# Recognition of a clostridial DUF4158 protein by a helical minibinder

## The target and its site

The target is a DUF4158 domain-containing protein from an unclassified Clostridium, and the chain considered here may be a single domain of it.

Target sequence: MIKDFNLNLRELQLVYNKSNEAKIGFAVLYKYLQNYGKFPESKEAVSEKSIEFIAKQLKIDGKTYLNYDFNSRNAFFHKEQIREELCFREYSKNDMESIKE

The binder is a helical miniprotein of 80 residues.

Starting sequence: MFTLEELRSFREKLEKLLTKEFWEKFEEKFGSEKSEELDYYLWKAERAIRKLLRDPSNEELAKELEEAVEKIIKKVKEFQ

The two are predicted to dock like this:
Amino acid sequence: MIKDFNLNLRELQLVYNKSNEAKIGFAVLYKYLQNYGKFPESKEAVSEKSIEFIAKQLKIDGKTYLNYDFNSRNAFFHKEQIREELCFREYSKNDMESIKE
Amino acid sequence: MFTLEELRSFREKLEKLLTKEFWEKFEEKFGSEKSEELDYYLWKAERAIRKLLRDPSNEELAKELEEAVEKIIKKVKEFQ
């Protein structure tokens, strides 16, 4: 049910760089954009099961998500970072396909 | 100021230094705001490197990278 929100090793490294209070919020924004093509409209748009699944992977308290402000200065930076990272991964995939010759 | 070899070496050194343990200790010592600042400049540096690999003679990107690297080094030295 929530395996679309699995964090691979590279994604975990990105999350570990974030402050403890921002880790779950960042991971949610990343996986939500990756899976739905847009950021969630509010924190309540993200299911509690998804939040718990991410928190368990990170081995931290899911309640820290309550303190992450989607409209803070750090959140705007995180959203920009996520857009660039996901755009870069798409570009790299295309380059690998064209190199096959 | 930077060659591509220097940038690659710098990136590799940072990856070895910036472990999960490093981030936990850095935030404990300096707080979450300083931790987010270091992460921001690391991201700016990486973004600039990715663009420079496609456009190596871009002086604006080189300057952006140089400024980010200076900020990273300063913050890492404050920790050590």

All structures and changes in binding described here are computed, so they are best read as plausible estimates and not as measurements.

The site has two parts. One is the target segment from Y16 to N20, where a short loop, K18 and S19, joins two helices. In the starting design it meets K20, W23 and E27 of binder helix 2, along with E36 and D39 of binder helix 3. The other is a helical surface running from target N74 to Y91, against which helix 3 lays E36, Y40, W43, R47, R50 and R54.

Each mutant carries one edit to the binder and is compared with the parent sequence, meaning the best design up to that point.

## Binder helix 1 and the surroundings of target N17

R8K, in helix 1, is predicted to leave binding essentially unchanged. Neither arginine nor lysine keeps a steady contact with the target, and the positive charge is conserved. The parent sequence retains R8.

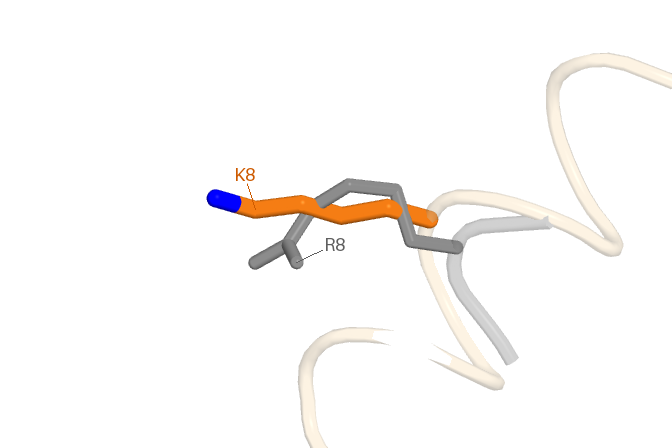
The R8K edit, with no target residue near enough to draw; close-ups show the old side chain in gray, the new one in orange and any target residues in blue. Dashes in these pictures mark polar contacts in a single prediction; the discussion ignores those that don't recur across predictions.

W23P, in helix 2, is predicted to weaken binding severely. The tryptophan lies against target N17 and hydrogen-bonds to it, whereas the mutant cannot be placed reliably on the target. Proline lacks both the aromatic ring and the backbone NH that a helix needs, so it probably disturbs helix 2 as well as removing a contact. The edit is discarded.

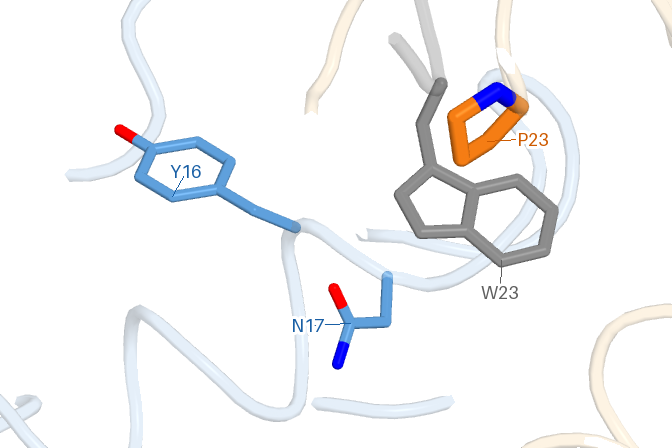
The W23P edit with target Y16 and N17.

D39S, in helix 3, is predicted to strengthen binding. The aspartate rests against target N17 and K18 and forms a salt bridge with K18. Serine instead hydrogen-bonds to both residues, including the backbone of N17, while binder W23 loses its own hydrogen bond to N17. A small, neutral hydroxyl may fit this close approach better than a carboxylate, which is costly to strip of water even when it finds a charged partner. This mutant becomes the parent sequence.

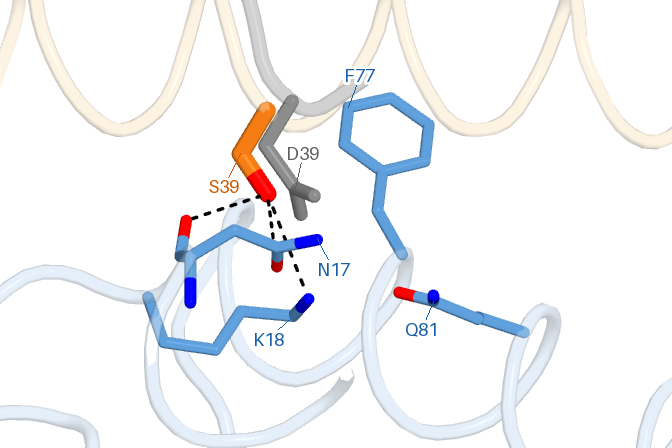
The D39S edit with target N17, K18, F77 and Q81.

W23F is predicted to improve binding. In the parent sequence, the tryptophan touches target Y16 and N17 but no longer makes a hydrogen bond there, and phenylalanine keeps only the N17 contact. With the indole NH no longer bonded to the target, a smaller, wholly nonpolar ring may sit more comfortably. F23 is carried forward.

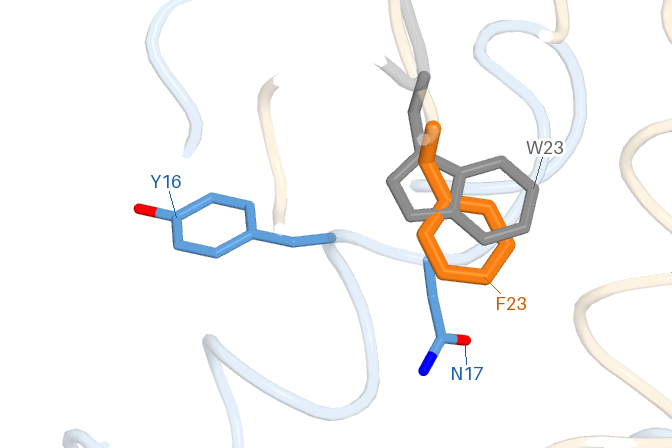
The W23F edit beside target Y16 and N17.

## The target loop, its flanks and the periphery

E36D, in helix 3, is predicted to impair binding greatly. The glutamate hydrogen-bonds to target S19, including its backbone, and to H78, linking the two parts of the site. Aspartate keeps the bonds to S19 but bonds to N74 in place of H78. Elsewhere, binder E27 loses its packing against target N20 and binder R50 leaves target F88, although binder S32 gains a hydrogen bond to target E21. Since the charge is unchanged, the likely cause is reach: a side chain shorter by one methylene may miss H78 and shift the binder. E36 stays.

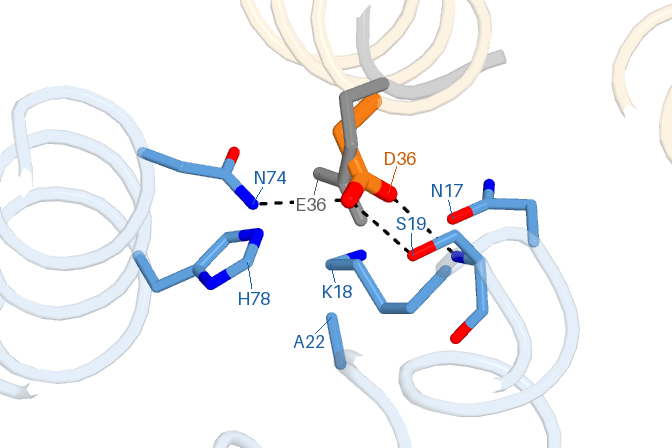
The E36D edit among target residues including S19, N74 and H78.

R8K, now made in the parent sequence containing F23 and S39, has no appreciable predicted effect on binding. The arginine only grazes target I99, and lysine finds no lasting partner. The hydrogen bond from binder S32 to target E21 appears here too, without evident benefit, and the edit is not kept.

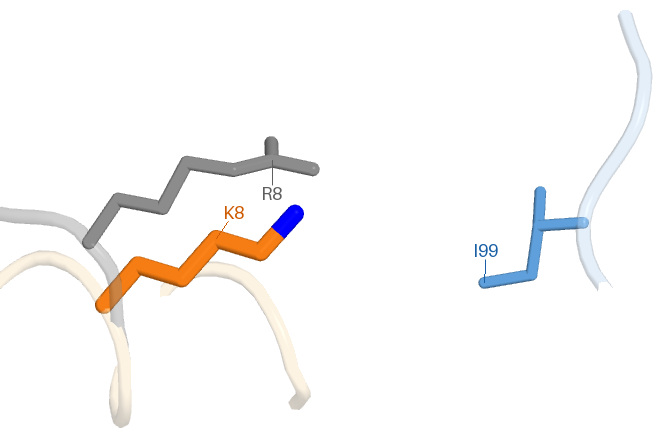
The R8K edit with target I99.

K20I, in helix 2, is predicted to weaken binding. Both side chains lie against target Y16, so the contacts alone do not explain the difference. Lysine's long, flexible chain may follow the aromatic ring better than the β-branched isoleucine can, and its charge may interact favorably with the ring. The parent sequence keeps K20.

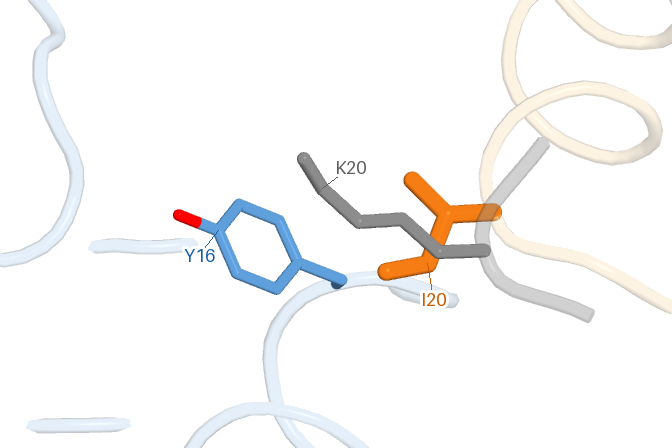
The K20I edit next to target Y16.

F23H is predicted to impair binding. Histidine preserves the contact with target N17, and the mutant adds a hydrogen bond from binder S32 to target E21 and a salt bridge from binder E46 to target R10. These gains apparently do not compensate for a smaller, more polar ring, which may offer a poorer packing surface. F23 remains.

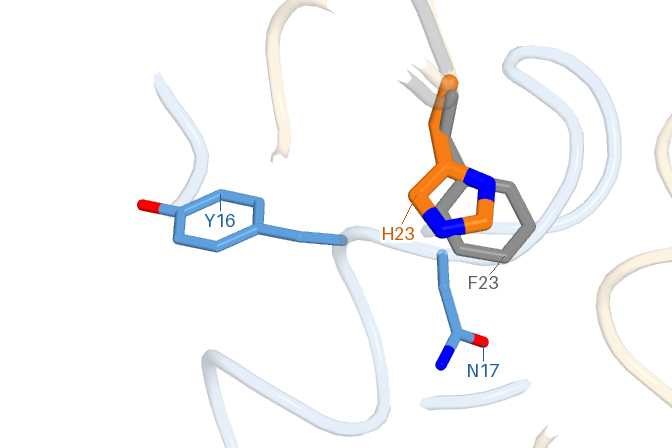
The F23H edit with target Y16 and N17.

## The margins of the site and the packing at target S19 and N17

With L53I, in helix 3, predicted binding stays about the same. Leucine touches target I99, while isoleucine makes no persistent contact. This contact near the end of the target chain therefore seems to contribute little, and the parent sequence is unchanged.

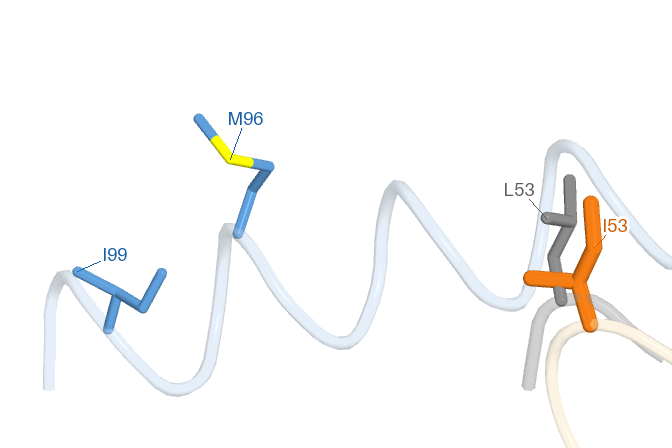
The L53I edit with target M96 and I99.

S35T, in helix 3, is predicted to strengthen binding. Serine merely brushes target N17, whereas threonine settles against S19 in the loop. Threonine keeps the hydroxyl and adds a methyl group, which plausibly fills a small gap beside the hydrogen bonds made by binder E36. T35 joins the parent sequence.

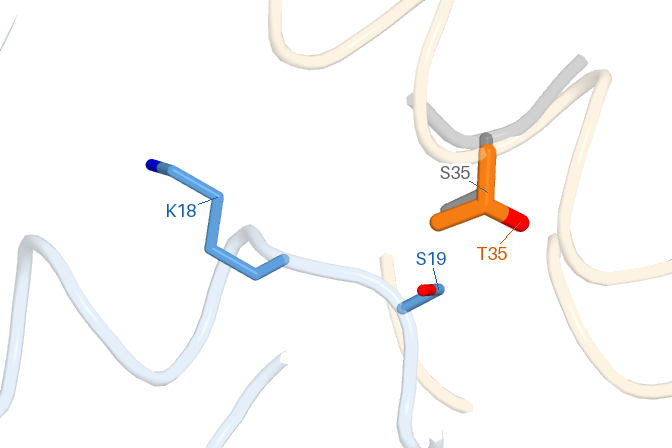
The S35T edit beside target K18 and S19.

R8K, made with T35 in place, is predicted neither to improve nor to impair binding noticeably. Neither residue engages the target steadily. Binder S32 both touches and hydrogen-bonds to target E21, with no apparent advantage, and R8 is retained.

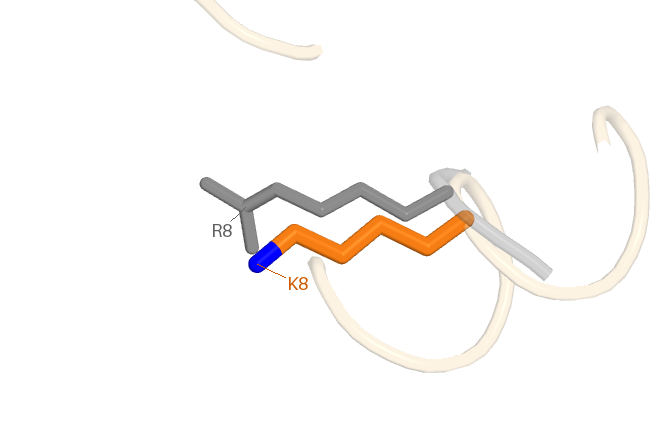
The R8K edit, with no target residue close enough to be shown.

F23L is predicted to weaken binding sharply. Leucine still touches target N17, but binder S39 loses a hydrogen bond to that residue and binder L42 loses its packing against it. Farther along, binder W43 leaves target E80 and hydrogen-bonds to E85, and binder E46 comes close to the like charge of E85. The bond from binder S32 to target E21 also appears. These scattered changes suggest that the flat phenyl ring helps seat the binder around N17 in a way that a branched aliphatic group cannot. The edit is dropped.

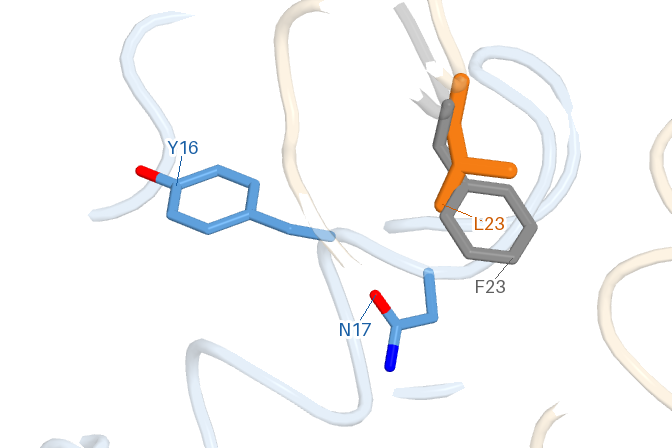
The F23L edit with target Y16 and N17.

R54D, in helix 3, leaves predicted binding much as it is. Arginine leans on target Y91, and aspartate has no stable contact. That both the lost contact and the reversed charge are tolerated suggests that this end of the interface bears little load. The parent sequence keeps R54.

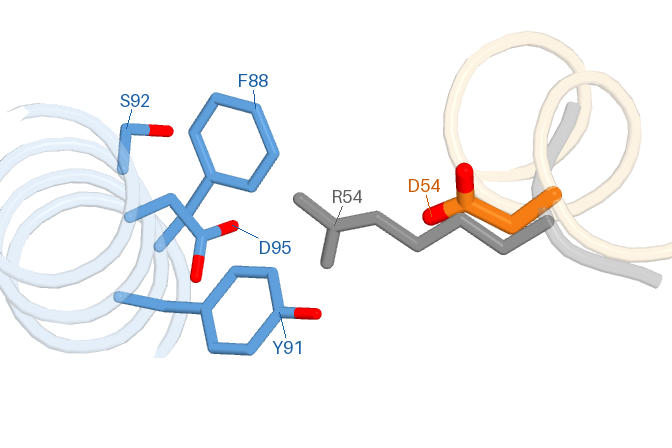
The R54D edit with target F88, Y91, S92 and D95.

## The target segment from Y16 to N20

K20G is predicted to impair binding severely. Glycine gives up the lysine's contact with target Y16, and binder L42 no longer meets target N17. The penalty exceeds that of isoleucine, which preserves the Y16 contact, so a side chain covering the tyrosine seems to matter. Glycine may also loosen helix 2. K20 is retained.

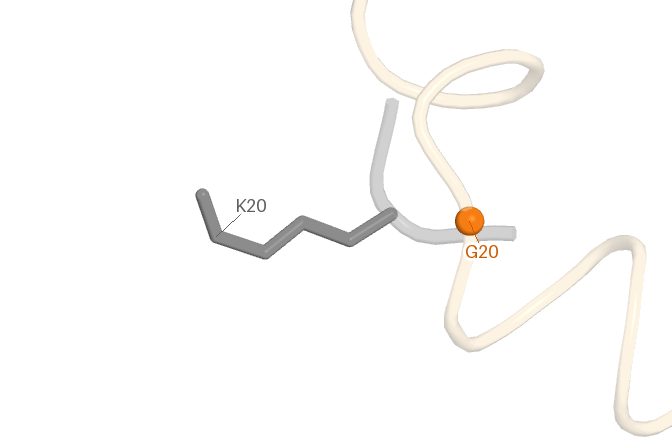
The K20G edit, with the old binder laid onto the new pose and no target residue near enough to draw.

S39R is predicted to weaken binding greatly. Serine hydrogen-bonds to target N17 and K18, but with arginine the binder has no dependable placement. The long side chain probably crowds the loop and brings positive charge toward target K18 and K23. Together with the result for aspartate, this points to a position suited to a small, uncharged polar group. S39 stays.

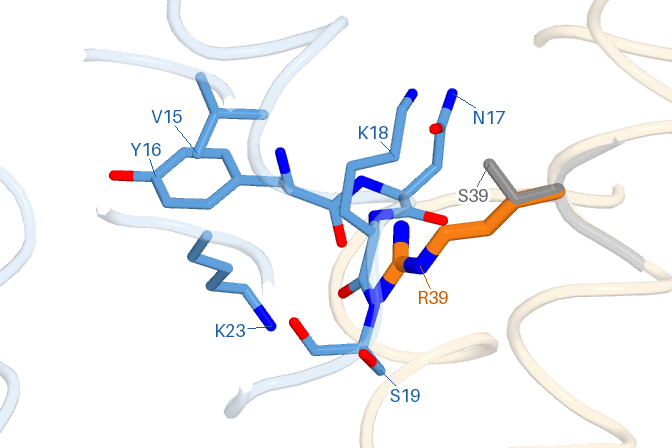
The S39R mutant laid onto the earlier design's pose, with target residues including N17, K18, S19 and K23.

E27R, in helix 2, is predicted to impair binding by a wide margin. The glutamate lies against target S19 and N20 and hydrogen-bonds to the N20 backbone, while the mutant's position on the target is too uncertain to assign contacts. N20 begins a target helix, where exposed backbone NH groups typically welcome a carboxylate. Arginine, a positively charged hydrogen-bond donor, presumably cannot fill that role. The parent sequence keeps E27.

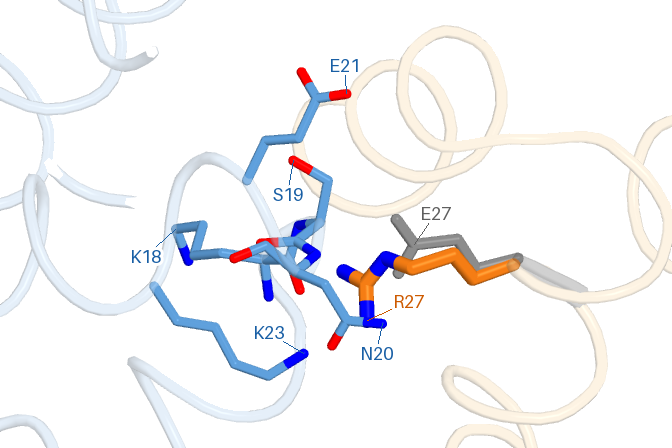
The E27R mutant laid onto the earlier design's pose, with target K18, S19, N20, E21 and K23.

## The interface as a whole

The best design combines D39S, W23F and S35T. It is predicted to bind far more strongly than the starting design, and its interface is modelled with confidence.

Final sequence: MFTLEELRSFREKLEKLLTKEFFEKFEEKFGSEKTEELSYYLWKAERAIRKLLRDPSNEELAKELEEAVEKIIKKVKEFQ

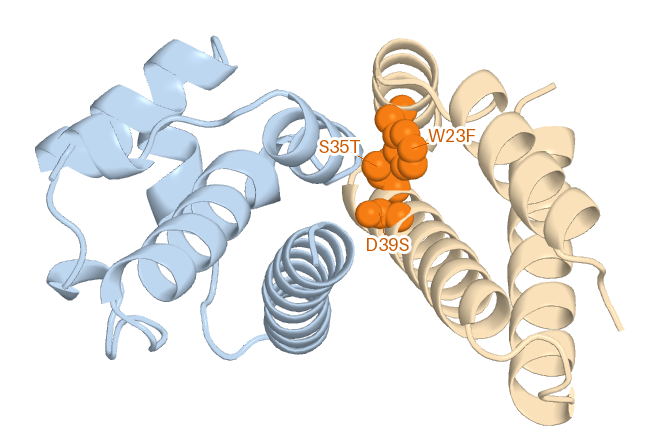
The whole final complex, with the target in pale blue, the binder in pale orange and the side chains that differ from the start as orange spheres.

The predictions favor a close fit around the target segment from Y16 to N20. On binder helix 2, that means lysine at 20 against Y16, a phenyl ring at 23 against N17, and glutamate at 27 for the N20 backbone. On helix 3, they favor threonine at 35 beside S19, the full reach of glutamate at 36 to link S19 with H78, and a small hydroxyl side chain at 39 for N17 and K18.

The rest of helix 3 completes the modelled interface: binder Y40 meets target F77, L42 meets N17, and W43 covers E80 and Q81. Binder R47 and R50 form salt bridges with target E84, and R50 also touches F88 while lying near the like charge of target R10. No mutant alters these positions, so their preferences remain untested.

The substitutions tried at binder positions 8, 53 and 54 make little predicted difference, and an added hydrogen bond to target E21 is no sign of improvement. The predictions favor avoiding isoleucine and especially glycine at 20, proline, leucine or histidine at 23, a reversed charge at 27, a shorter acid at 36, and bulk or charge at 39.